The target is the ArnR1-like winged helix-turn-helix domain-containing protein from a Candidatus Bathyarchaeota archaeon.

Target sequence: MSIEEPIMDAISRILSKLADGLDEDTVSSDNDSSKFIPILLRLGLLEIRRVGGRNVYVTSVRGKVLLEEYGSFKKSFSNIG

Starting antibody Fv, numbered sequentially along each chain: VH: QVQLQQSDAELVKPGASVKISCKASGYDFTLYVLHWVKQKPEQGLEWIGYIDPDDGSTKYNEKFKGKATLTADKSSSTAYMQLNSLTSEDSAVYFCKMIIGRYWGQGTTLTVSS VL: DIVMTQSQKFMSTSLGNRVSVTCKASQNIDNDVAWFQQKPGQSPKTLIYSASYRRSGVPDRFTGSGSGTDFTLTINNVQSEDLAEYFCQQHFPQPTTFGGGTKLEIK

The structures and binding effects described here are all computed predictions rather than measurements.

## Variant 1: VH 102 and VL 56

Changing VH arginine 102 to proline and VL serine 56 to asparagine leaves predicted affinity about the same. The arginine only grazes target Glu68 and Ser72, so little is lost when proline makes no lasting contact. Either residue at VL 56 just brushes Glu68. The starting design remains the parent sequence.

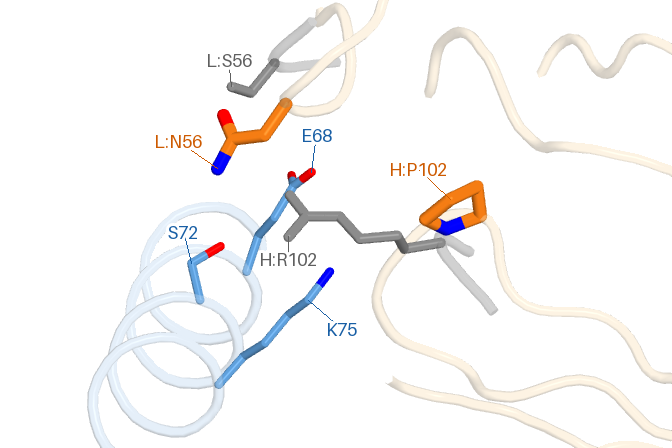
VH arginine 102 to proline and VL serine 56 to asparagine, old side chains gray and new orange, with target Glu68, Ser72 and Lys75 in blue. Only one of the repeated predictions is pictured each time, with dashes for its possible hydrogen bonds; some don't hold up in repeat predictions, and the text doesn't count them.

## Variant 2: VL 49 and 55

VL tyrosine 49 to arginine, with VL arginine 55 to glycine, makes no clear difference to predicted affinity. The salt bridge to target Glu68 passes from VL 55 to the framework position VL 49, which stops packing against target Lys64. One arginine may be compensating for the other. Neither substitution is kept.

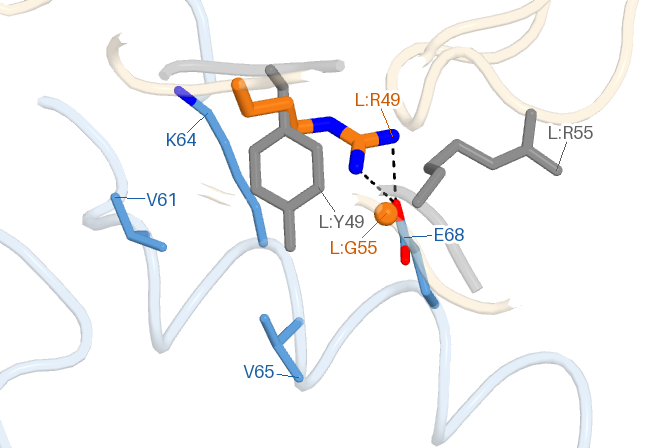
VL tyrosine 49 to arginine and arginine 55 to glycine, with target Lys64 and Glu68.

## Variant 3: VH 50 and 55

With VH tyrosine 50 to histidine and VH aspartate 55 to leucine, predicted affinity holds steady. Both CDR-H2 positions largely release target Lys17, giving up packing and a salt bridge. Removing the repulsion between VH Asp55 and target Asp30 may offset this. The parent sequence stands.

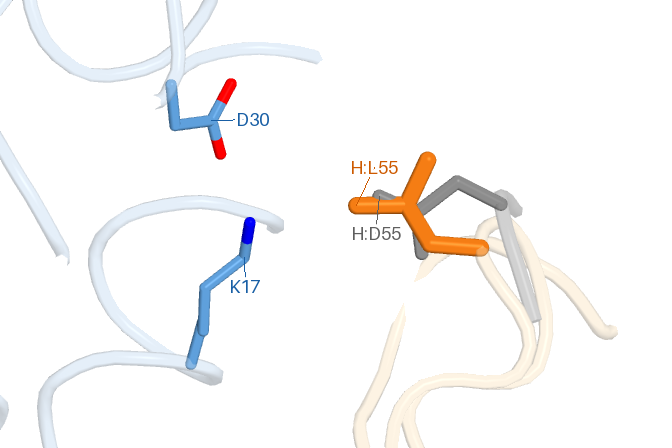
VH aspartate 55 to leucine, with target Lys17 and Asp30.

## Variant 4: VH 31 and VL 32

VH leucine 31 to valine plus VL aspartate 32 to tryptophan is predicted to bind about as well as the parent sequence, and is set aside. Valine still rests on target Asp9 and adds Ser12. Tryptophan exchanges a salt bridge with target Arg49 for packing across Arg49, Val51 and Val58, so gains and losses may cancel.

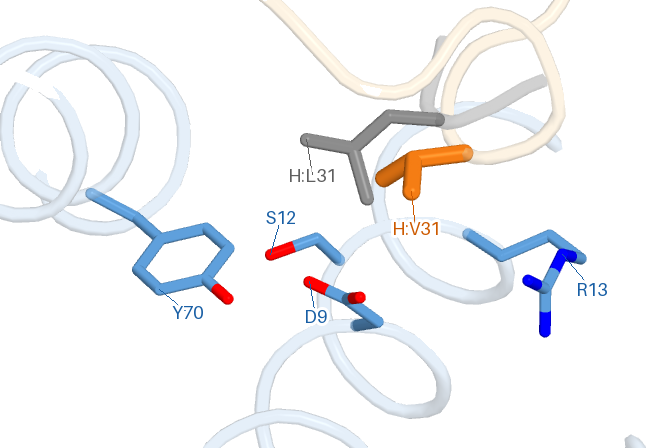
VH leucine 31 to valine, with target Asp9 and Ser12.

## Variant 5: VH 100

VH isoleucine 100 to threonine leaves predicted affinity essentially unchanged and is not kept. This CDR-H3 position goes from skimming target Leu67 to lying against Lys64, without evident benefit.

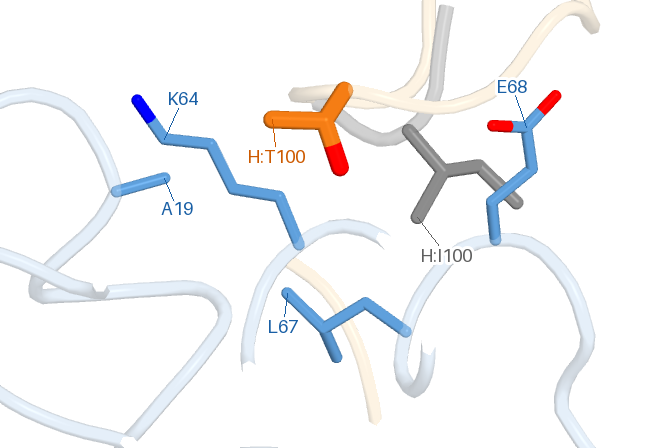
VH isoleucine 100 to threonine, with target Lys64 and Leu67.

## Variant 6: VL 53

After VL tyrosine 53 to lysine, predicted affinity is again level, and the tyrosine stays. Both side chains pack against target Val61, with lysine's methylene groups presumably standing in for the ring.

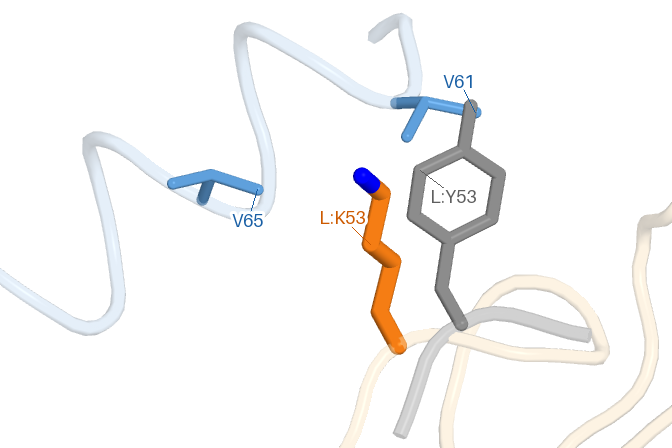
VL tyrosine 53 to lysine, with target Val61 and Val65.

## Variant 7: VL 93

With VL proline 93 to isoleucine, predicted affinity rises sharply. Proline contacts target Val51, whereas isoleucine sits on another strand residue, Val56. Elsewhere, VH Leu31 gains packing with target Tyr70 and a backbone hydrogen bond to Ser12, and VH Tyr32 bonds to the backbone of target Leu67, although VH Asp55 and Ser57 lose their bonds to target Lys17.

A branched hydrocarbon suits the valine surface, and freeing CDR-L3 from proline's constraint may let the whole Fv seat better. This variant becomes the parent sequence.

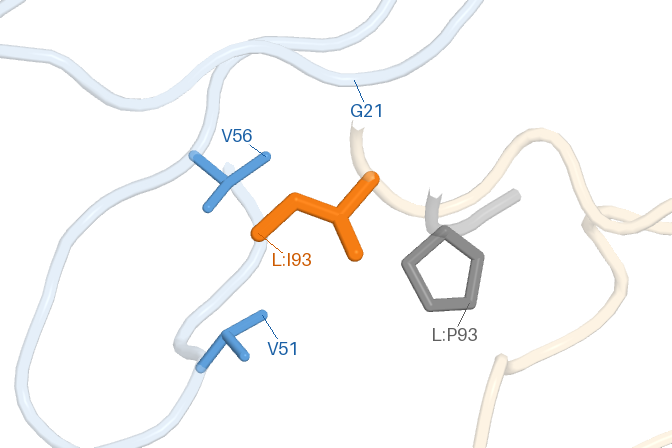
VL proline 93 to isoleucine, with target Gly21, Val51 and Val56.

## Variant 8: VH 33 and 100

The variant with VH valine 33 to proline and VH isoleucine 100 to leucine is predicted to bind far more weakly, and is discarded. Proline preserves packing against target Ser16 and Lys17, but it has no amide hydrogen, and the backbone hydrogen bond to Ser16 disappears. Leucine extends its position's contacts from target Lys64 to Ala19 and Leu67. Proline is therefore the likelier cause, though it is not tested alone.

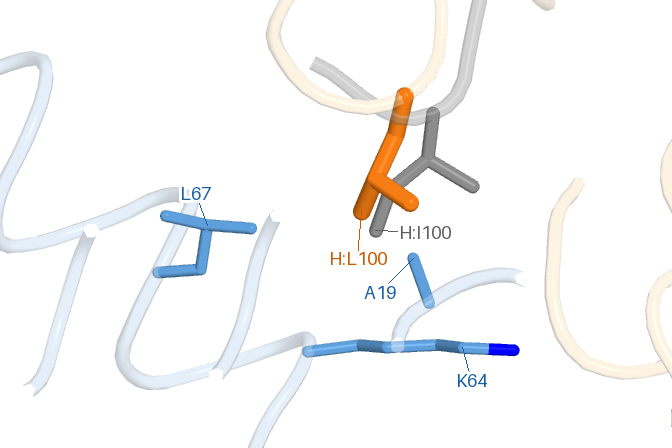
VH isoleucine 100 to leucine, with target Ala19, Lys64 and Leu67.

## Variant 9: VH 32

On changing VH tyrosine 32 to phenylalanine, predicted affinity falls. The ring still lies against target Leu67, but the hydrogen bonds to the backbone of Leu67 and Gly71 are gone. Since only a hydroxyl is removed, those bonds probably matter. Tyrosine is retained.

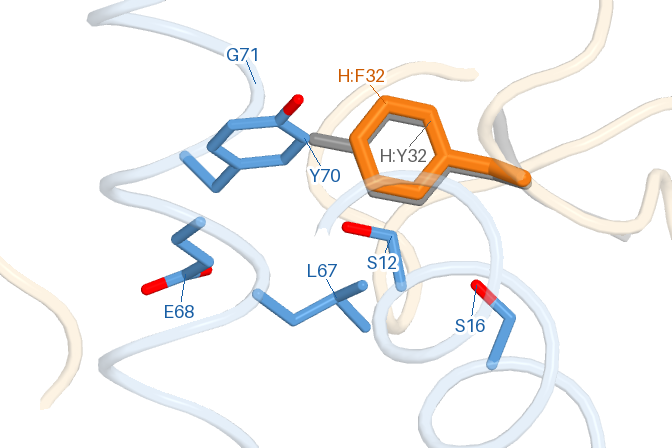
VH tyrosine 32 to phenylalanine, with target Ser16, Leu67 and Gly71.

## Variant 10: VH 57 and VL 55

VH serine 57 to glutamate with VL arginine 55 to lysine is expected to be a weaker binder, and is dropped. Glutamate forms a salt bridge with target Lys17 but approaches the like charge of Asp30. The shorter lysine loses arginine's bridge to target Glu68, with no replacement as there is in variant 2. Either substitution could be responsible.

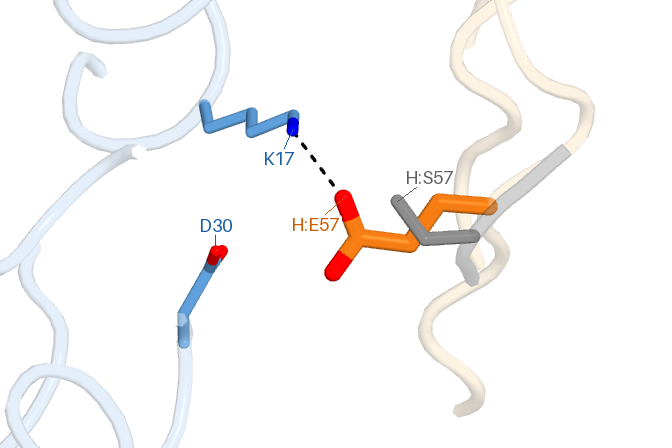
VH serine 57 to glutamate, with target Lys17 and Asp30.

## Variant 11: VH 28 and 100

For VH aspartate 28 to threonine with VH isoleucine 100 to leucine, predicted affinity is lower. Threonine cannot keep the salt bridge that aspartate now makes to target Lys74, while leucine adds target Ala19 to its Lys64 contact. The lost charge pair is a plausible cause, but leucine also features in variant 8 and cannot be cleared. Neither is adopted.

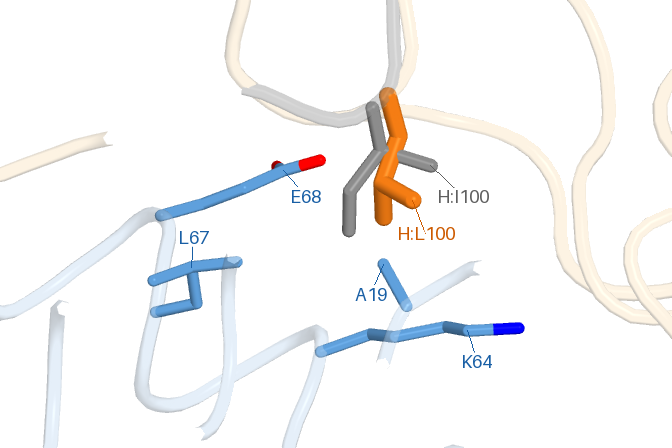
VH isoleucine 100 to leucine, with target Ala19 and Lys64.

## Variant 12: VH 31

VH leucine 31 to asparagine lowers predicted affinity, so leucine stays. Asparagine hydrogen bonds to target Asp9 but gives up packing against Tyr70 and Lys74, and the backbone bond shifts from Ser12 to Arg13. The polar contact apparently does not repay the lost nonpolar coverage.

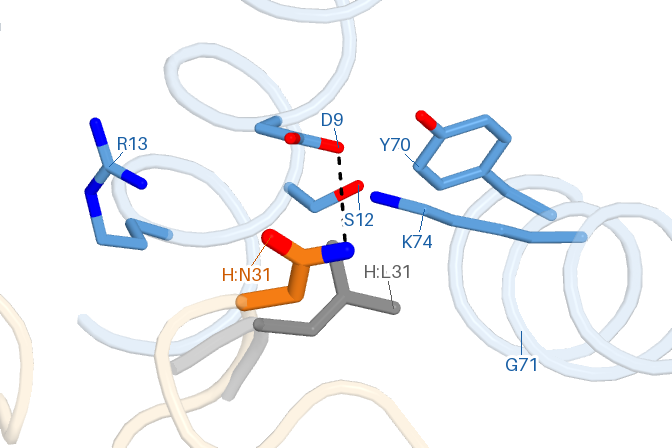
VH leucine 31 to asparagine, with target Asp9, Tyr70 and Lys74.

## Variant 13: VH 32 and VL 55

Pairing VH tyrosine 32 to phenylalanine with VL arginine 55 to leucine gives a variant predicted to bind more weakly. The bonds to the target backbone at Leu67 and Gly71 vanish again, as does the VL salt bridge to Glu68. Phenylalanine is unfavorable alone, so leucine's share is uncertain. Both are discarded.

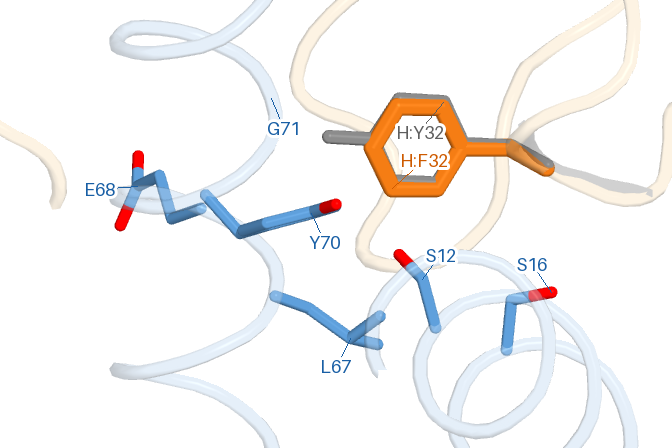
VH tyrosine 32 to phenylalanine, with target Leu67, Glu68 and Gly71.

## Variant 14: VH 54 and VL 92

With VH aspartate 54 to tyrosine and VL phenylalanine 92 to glutamate, the Fv is predicted to bind more tightly. Tyrosine keeps the packing against target Arg13 but forfeits the salt bridge. Glutamate preserves phenylalanine's contacts with target Arg49 and Val51 and adds a salt bridge to Arg49, which also gains a hydrogen bond from VL Asn31.

Better charge pairing around that arginine is an attractive explanation, but the tyrosine may contribute too. Both substitutions join the parent sequence.

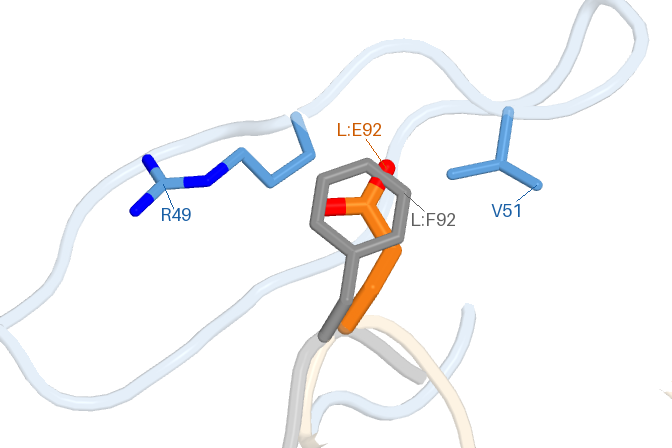
VL phenylalanine 92 to glutamate, with target Arg49 and Val51.

## Variant 15: VH 33 and VL 53

After VH valine 33 to leucine and VL tyrosine 53 to serine, predicted affinity falls steeply, and neither is kept. Leucine, like proline earlier, touches target Ser16 and Lys17 yet loses the backbone bond to Ser16. Serine surrenders the packing on target Val61 and Val65. The recurring loss at Ser16 suggests that bond matters, although the two effects cannot be separated.

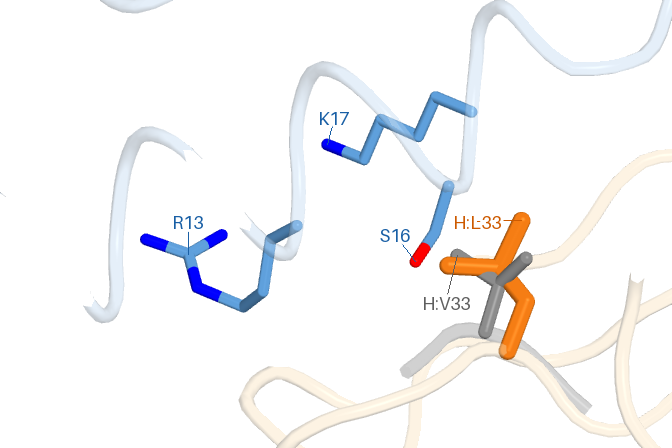
VH valine 33 to leucine, with target Arg13, Ser16 and Lys17.

## Variant 16: VL 31 and 50

VL asparagine 31 to serine with VL serine 50 to asparagine has little effect on predicted affinity. VL 31 loses its hydrogen bond to target Arg49, while VL 50 gains one to Lys64 and packs against Val61. The exchange seems even, and the parent sequence is unchanged.

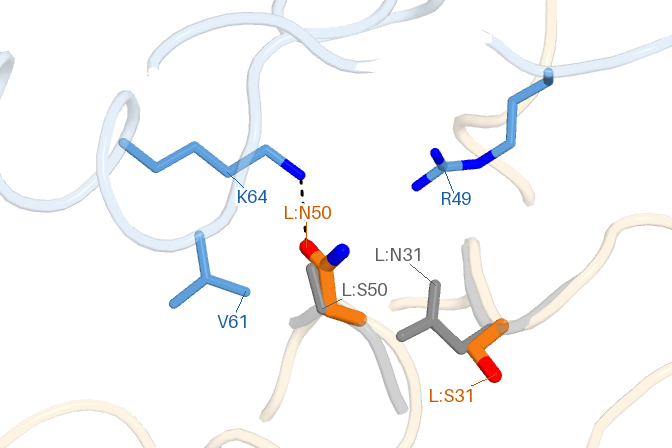
VL asparagine 31 to serine and serine 50 to asparagine, with target Arg49, Val61 and Lys64.

## Variant 17: VH 28 and 31

VH aspartate 28 to threonine plus VH leucine 31 to valine is expected to be a weaker binder, and is not kept. Target Lys74 loses both the aspartate's salt bridge and the leucine's packing. Valine is tolerated in variant 4, which hints at threonine as the cause, though that comparison involves a different parent sequence and partner substitution.

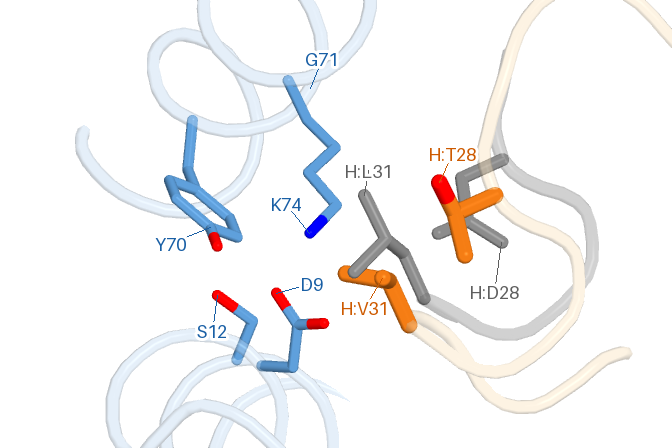
VH aspartate 28 to threonine and leucine 31 to valine, with target Asp9, Tyr70 and Lys74.

## What the predictions favor

The best design is variant 14, with far higher predicted affinity than the start. It carries VL proline 93 to isoleucine, VL phenylalanine 92 to glutamate and VH aspartate 54 to tyrosine.

Final sequence: VH: QVQLQQSDAELVKPGASVKISCKASGYDFTLYVLHWVKQKPEQGLEWIGYIDPYDGSTKYNEKFKGKATLTADKSSSTAYMQLNSLTSEDSAVYFCKMIIGRYWGQGTTLTVSS VL: DIVMTQSQKFMSTSLGNRVSVTCKASQNIDNDVAWFQQKPGQSPKTLIYSASYRRSGVPDRFTGSGSGTDFTLTINNVQSEDLAEYFCQQHEIQPTTFGGGTKLEIK

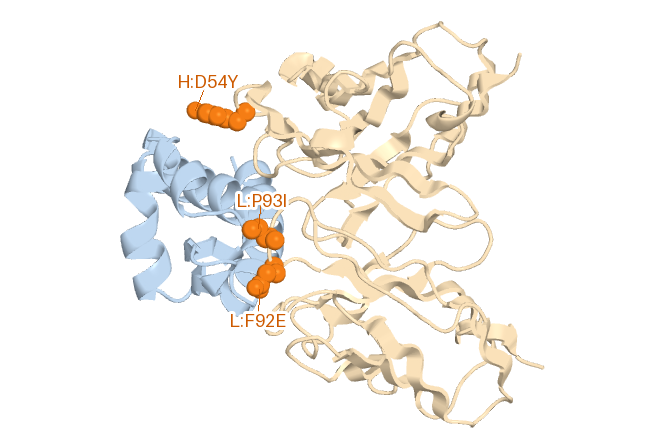
The final complex, target pale blue and binder pale orange, with side chains that differ from the start as orange spheres.

On the target's strands, the predictions favor a branched hydrophobic residue at VL 93 against Val51 and Val56, the clearest single gain. Beside it they favor glutamate at VL 92, joining VL Asp30 and Asp32 around target Arg49, at least when accompanied by VH Tyr54 on target Arg13.

Along the helices, they favor preserving CDR-H1: an acid at VH 28 for target Lys74, leucine at VH 31 for Tyr70 and Lys74, the tyrosine hydroxyl at VH 32 for the Leu67 and Gly71 backbone, and valine at VH 33 with its backbone bonded to Ser16. A VL arginine reaching target Glu68 and a long or aromatic side chain at VL 53 over Val61 also appear useful.

The predictions argue directly against phenylalanine at VH 32 and asparagine at VH 31. From paired substitutions only, they also caution against proline or leucine at VH 33, threonine at VH 28, leucine at VH 100, serine at VL 53 and added negative charge near target Asp30.